# Fitting a helical minibinder to orotate phosphoribosyltransferase

How can a binder grip a surface where glycine-rich loops run beside helices bearing charged and polar groups? Covering nonpolar atoms is generally favorable, but polar groups that lose contact with water need new partners. That is the problem posed by this site on orotate phosphoribosyltransferase from Planctomycetota.

Target sequence: MNEFDSDALKQLLRSEALKFGDFTLASGKKASYYLDCRNLTLHPKAANLIAAGMLQQMDANGPLPDAVGGMAIGADPITAAIITVAGRRDLPLRGFMVRKEPKGHGTGRQVEGPVQPGQRVVIVEDVITSGGSALKAVDAAQAFGLEVIGVLAIIDRLAGGQQAFADRGLKLQTLYTVRDFGIEPQ

Starting minibinder, 87 residues: SKKYFKKLQKLAIYAQKHKVWLPGNEKKGRKFAKKLAKLIKNFDKYVKDPEDREYVKKLMAYLLRKLAKYPKFKGEAKKLKKELDKA

Modelled complex:
Amino acid sequence: MNEFDSDALKQLLRSEALKFGDFTLASGKKASYYLDCRNLTLHPKAANLIAAGMLQQMDANGPLPDAVGGMAIGADPITAAIITVAGRRDLPLRGFMVRKEPKGHGTGRQVEGPVQPGQRVVIVEDVITSGGSALKAVDAAQAFGLEVIGVLAIIDRLAGGQQAFADRGLKLQTLYTVRDFGIEPQ
Amino acid sequence: SKKYFKKLQKLAIYAQKHKVWLPGNEKKGRKFAKKLAKLIKNFDKYVKDPEDREYVKKLMAYLLRKLAKYPKFKGEAKKLKKELDKA
Repeated sequence: MNEFDSDALKQLLRSEALKFGDFTLASGKKASYYLDCRNLTLHPKAANLIAAGMLQQMDANGPLPDAVGGMAIGADPITAAIITVAGRRDLPLRGFMVRKEPKGHGTGRQVEGPVQPGQRVVIVEDVITSGGSALKAVDAAQAFGLEVIGVLAIIDRLAGGQQAFADRGLKLQTLYTVRDFGIEPQ
Repeated sequence: SKKYFKKLQKLAIYAQKHKVWLPGNEKKGRKFAKKLAKLIKNFDKYVKDPEDREYVKKLMAYLLRKLAKYPKFKGEAKKLKKELDKA
């Protein structure tokens, strides 16, 4: 099993996803940096490294989950990368997706994929800020009957996410924080 | 109906959020058991589509397994499982 090359992924995050400057965020707030993890999750080398790092963390935590998944569409490349690497390793780990909006008919569920109630799952995300998006994915997974055993993300912006998950009795783990890139949280 | 499914979804979240099966949570466990029993009683009335029925039965079976972890509710969970299986 290949060890996770965190230095290689860190360099790709710095070069592909992170930009410094004067930015106006979608919220209207100003920021001295911009982070777009899609340039990482849709990058051929970085996607592979993300999957390796997240699989390594899940393996270190104990028995692997039955599946991984997260909020569409940012989590979907991460899910696809993890299950692809899992498949190469003959691991029975499956994937699922969480719709932002429920289906307009039937049970109104937000979970799509080859999973069933009672299965143990990890929620994946690209970036954690407040934790709101990932917690919505947790709610949707729990509403479906999935047992959420943890949350994994690429990077924590250190903007309240750890406490938000602790308040829910959930463990948040990330490959990096913004401090790994010389950024102090506000 | 949409209301029935929303109540089921909220109950599933409630169970995990509050860990209603743990010994110190008897009040929350009783609330959980009461709501689950009502949803099971009304299952045939509100869940008609065969695929929806299969999914909801699996979800309810999971919730009943959680209820059964609480010794006081083990007998009730078994009775409710039999009722669900007959639907």

All structures and effects on binding described here come from computation, with no experimental measurement behind them. Each candidate is made from, and compared with, the current lead, which is initially the starting design. Mutations always refer to the binder.

## The helix contacts and neighboring loops

What does A12Q do in the binder's first helix?

Predicted affinity decreases sharply. Ala12 rests against target Ala143. Glutamine keeps that contact, reaches target Gly145 and hydrogen-bonds to the Gln142 backbone, but the binder shifts, and its Gln9 loses hydrogen bonds to the target backbone at Thr107 and Gly108. The longer side chain probably cannot fit without displacing the helix.

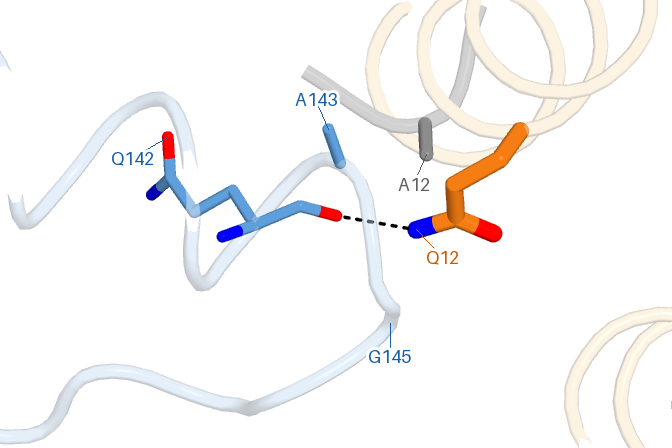
A12Q is shown with the old side chain in gray, the new in orange, and target Gln142, Ala143 and Gly145 in blue. Throughout, dashed lines are the polar contacts of just the one model drawn; the text goes by what most predictions agree on, which may be fewer bonds.

How does K58A, in the third helix, fare?

Predicted affinity is essentially unchanged, and the mutation is not kept. Alanine touches target Pro117 as lysine does, suggesting that this contact needs neither length nor charge.

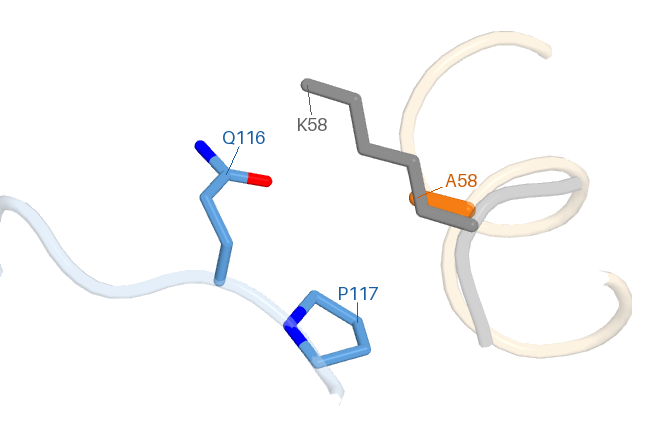
K58A is shown beside target Gln116 and Pro117.

What comes of F5Q/K66I, spanning the first and third helices?

The result is a predicted loss. Phe5 lies against target Gly106 and Thr107, and glutamine hydrogen-bonds to the backbone of both. Meanwhile, Ile66 gives up lysine's salt bridge to target Glu147. The missing charge pair is a plausible cause, though the two effects cannot be separated.

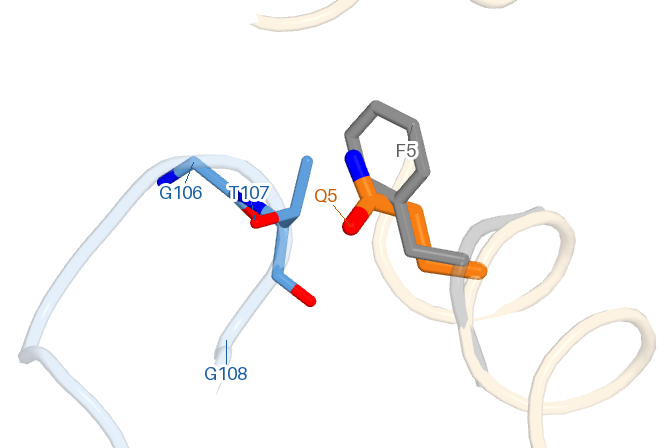
F5Q appears with target Gly106, Thr107 and Gly108.

What if the third helix carries D52F?

A large predicted loss follows. Asp52 sits against target Thr107, which phenylalanine only grazes. Binder Phe5 also loses target Gly106, and binder Gln9 loses its hydrogen bonds to that loop. A bulky nonpolar ring seems poorly suited to this polar edge.

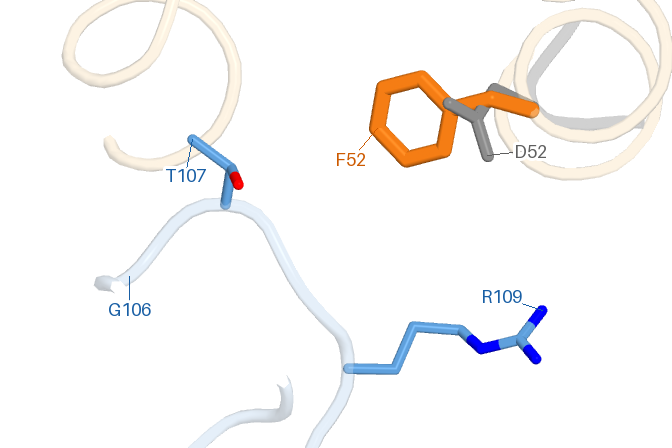
D52F is drawn with target Gly106, Thr107 and Arg109.

What happens when F5S/Y62T replaces aromatic rings in the first and third helices?

Predicted affinity decreases greatly. Ser5 scarcely reaches target Thr107 and leaves Gly106. Tyr62 spans target Pro117, Gly118 and Gly145, whereas threonine meets only the proline. Glycines expose backbone that a flat ring can cover, so reduced coverage at either position may be responsible.

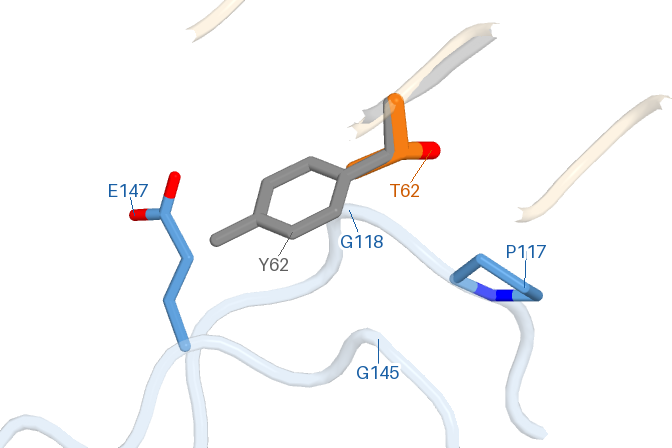
Y62T is shown with target Pro117, Gly118, Gly145 and Glu147.

## Polar contacts and the outskirts of the site

Does D44N, in the second helix, matter?

Predicted affinity holds steady, and the current lead stays. Neither aspartate nor asparagine has a lasting target contact. Binder Tyr62 picks up a hydrogen bond to target Glu147, with no evident benefit.

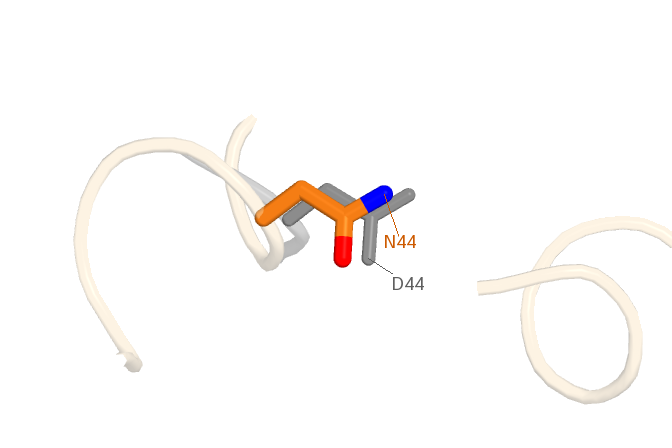
D44N is shown with no target residue near enough to draw.

What is the effect of Q16I in the first helix?

It brings a large predicted loss. Gln16 hydrogen-bonds to target Gln142 and to the backbone of Leu146 and Val148. Isoleucine still touches Gln142, but its hydrocarbon side chain cannot form such bonds, which likely leaves the target's polar groups without a good partner.

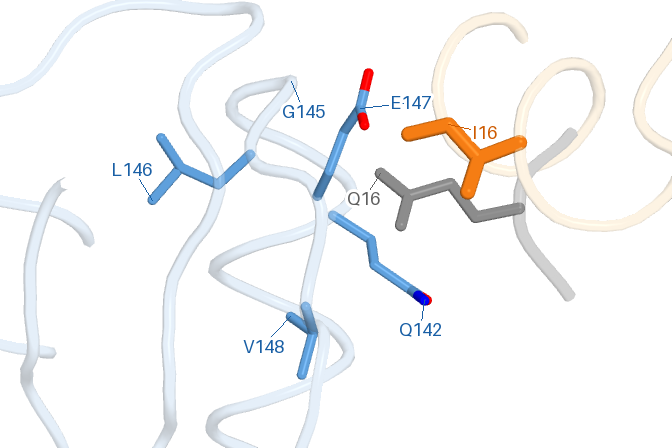
Q16I appears among target Gln142, Leu146 and Val148.

How does Q9R/E54K compare?

There is little predicted change, and neither mutation is retained. In the first helix, Arg9 preserves glutamine's contact with target Ala143 and its bond to the Thr107 backbone, while touching Gly108 without bonding to it. Position 54, in the third helix, has no stable target contact in either form. Arginine appears to be a workable substitute here.

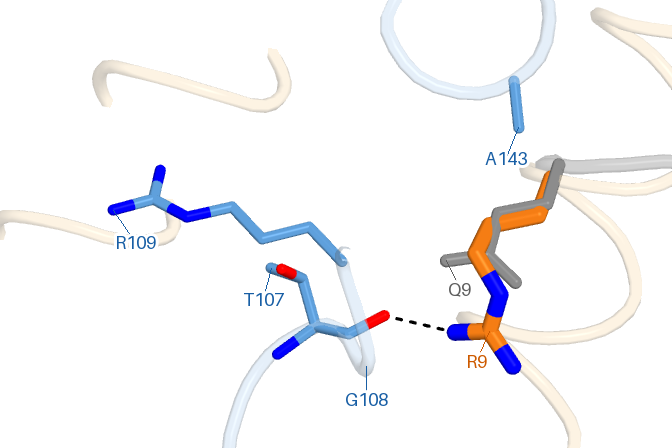
Q9R is drawn with target Thr107, Gly108, Arg109 and Ala143.

Where does K17D/D52M take the design?

Predicted affinity decreases. Lys17, in the first helix, lies against target Arg168; aspartate, despite its complementary charge, makes no lasting contact, perhaps because it is too short. Met52 still meets target Thr107, but binder Tyr55 loses touch with that residue and with target Arg109. Either mutation could carry the cost.

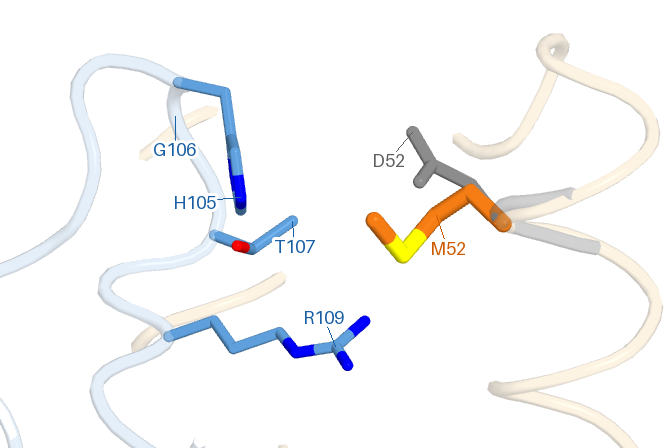
D52M is shown near target His105, Gly106, Thr107 and Arg109.

## The proline and glycine patch

What follows when Y62F removes a hydroxyl group?

Predicted affinity increases, and this candidate becomes the current lead. The ring stays over target Gly118 and Gly145 but leaves Pro117. Binder Gln16 moves its hydrogen bond with target Gln142 to that residue's backbone and loses the one to Val148. A less polar ring may suit the glycine surface, although the contacts alone do not explain the gain.

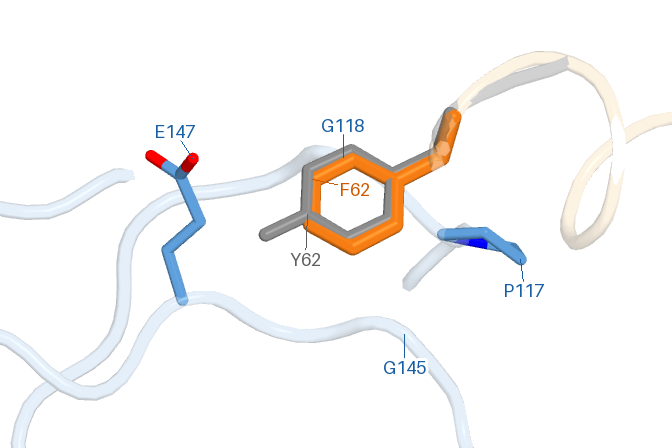
Y62F appears with target Pro117, Gly118, Gly145 and Glu147.

With Phe62 in place, what does L59F/F62V do?

The predicted loss is large. In the current lead, third-helix Leu59 touches target Pro117 while binder Phe62 covers the glycines. This candidate cannot be placed reliably on the target, so its contacts are unknown. Crowding at 59 and lost coverage at 62 are only possibilities.

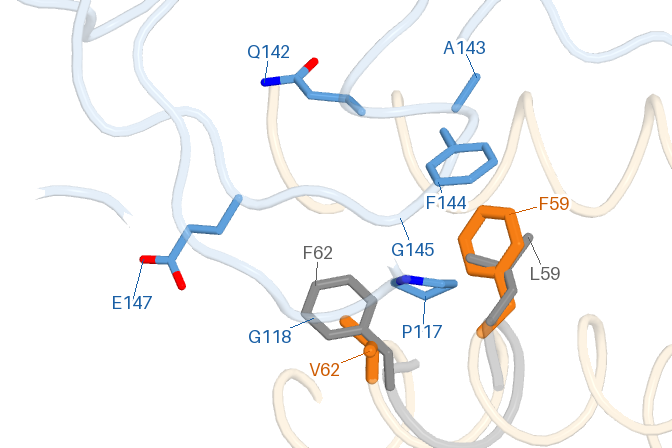
L59F/F62V is drawn with target residues including Pro117, Gly118 and Gly145.

## Packing along the first and third helices

How does the interface respond to I13F/Y55Q?

Predicted affinity decreases steeply. Phe13 retains isoleucine's contacts with target Asp139 and Ala143 but not Gln142. Tyr55 stretches across target Thr107, Arg109, Pro117 and Phe144; glutamine hydrogen-bonds to the first two and abandons the nonpolar pair. The new bonds may not repay the lost packing, though the bulk of Phe13 could also contribute.

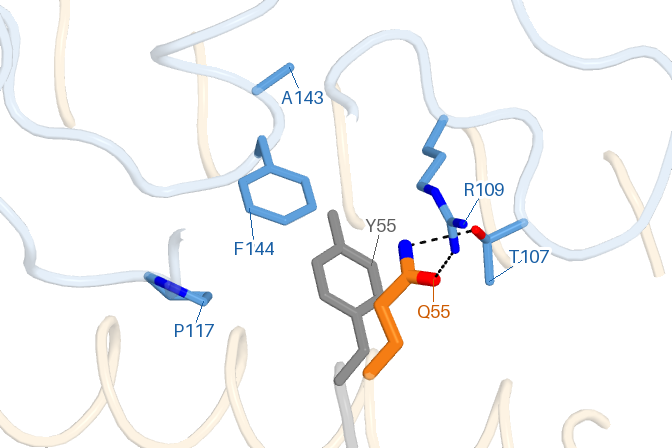
Y55Q is shown among target Thr107, Arg109, Pro117 and Phe144.

What about introducing tyrosines with F5Y/K58Y?

This gives a large predicted loss. Tyr5 meets target Gly106 and Thr107 just as phenylalanine does. Tyr58 touches target Gln116 and Pro117 but lacks the Gln116 hydrogen bond that lysine makes in the current lead, and binder Lys17 parts from target Arg168. These modest changes do not readily explain so large a drop, especially since alanine is tolerated at 58 in the starting design.

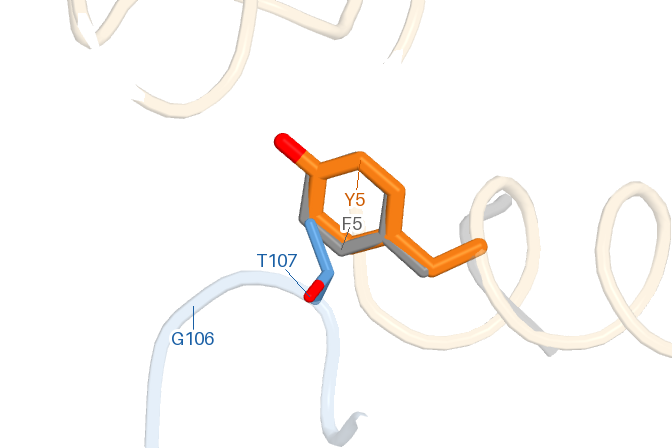
F5Y appears beside target Gly106 and Thr107.

What results from I13L/G29A?

A predicted gain makes this candidate the current lead. Leu13 keeps target Asp139 and Ala143 while releasing Gln142, and second-helix position 29 has no steady target contact before or after. Binder Tyr55 gains a hydrogen bond to the target's Phe144 backbone, while binder Gln9 loses its loop hydrogen bonds. Both new residues generally favor helices more than those they replace, so either might help seat the binder.

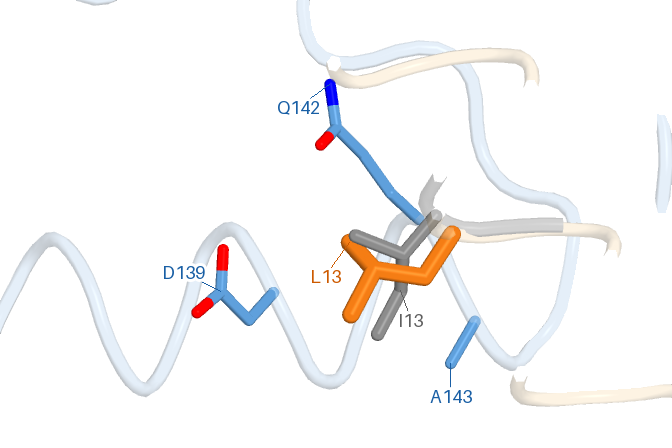
I13L is drawn with target Asp139, Gln142 and Ala143.

How does F62I, an exchange of nonpolar side chains, turn out?

Predicted affinity decreases markedly. Isoleucine touches target Pro117 and Gly118 but misses Gly145, which phenylalanine covers. The binder also loses its Tyr55 hydrogen bond to target Phe144 and its Lys66 salt bridge to target Glu147. Together with the threonine and valine candidates, this suggests that position 62 needs the reach and flat face of a ring.

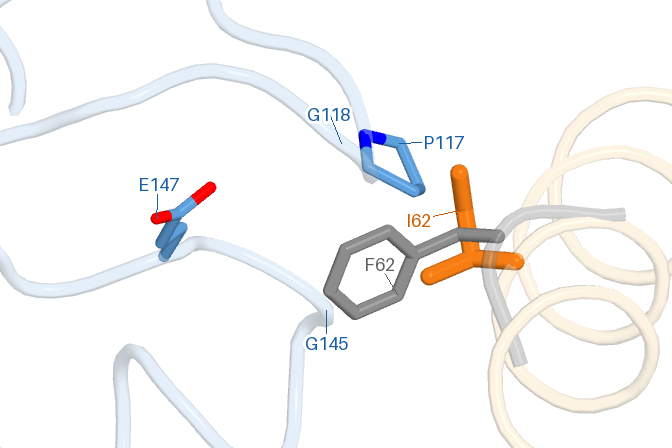
F62I is shown with target Pro117, Gly118, Gly145 and Glu147.

## The interface as a whole

The best design carries I13L/G29A/Y62F, with a confidently modelled interface and a large predicted gain over the start.

Its sequence: SKKYFKKLQKLALYAQKHKVWLPGNEKKARKFAKKLAKLIKNFDKYVKDPEDREYVKKLMAFLLRKLAKYPKFKGEAKKLKKELDKA

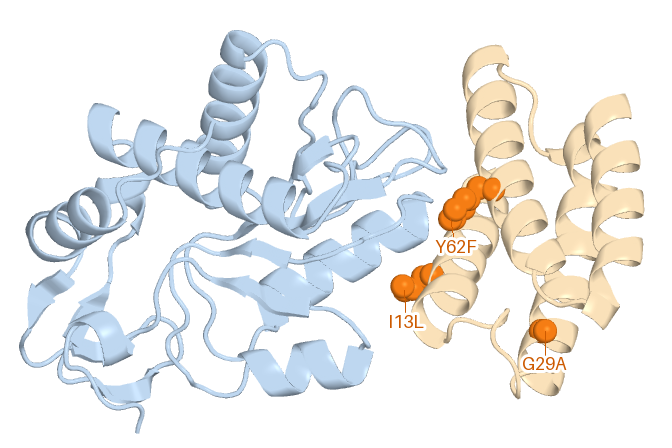
The final complex shows the target in pale blue and the binder in pale orange, with mutated side chains as orange spheres.

What does this target want from a binder?

Along the binder's third helix, the predictions favor aromatic coverage of the loops: phenylalanine at 62 over target Gly118 and Gly145, and probably tyrosine at 55 against target Pro117 and Phe144. Aspartate at 52 suits target Thr107. Leucine at 59 by target Pro117 and lysine at 66 by target Glu147 also seem worth keeping, though the evidence comes from paired mutations.

Along the first helix, they favor a small residue at 12 against target Ala143, and glutamine at 16 to bond with the target backbone at Gln142 and Leu146. Paired mutations lend less certain support to phenylalanine at 5, lysine at 17, and leucine at 13 combined with second-helix alanine at 29.

The predictions argue against bulk at 12, a large nonpolar group at 52, a hydrocarbon side chain at 16 and beta-branched residues at 62. An added hydrogen bond does not by itself promise a predicted gain, particularly when the surrounding packing is disturbed.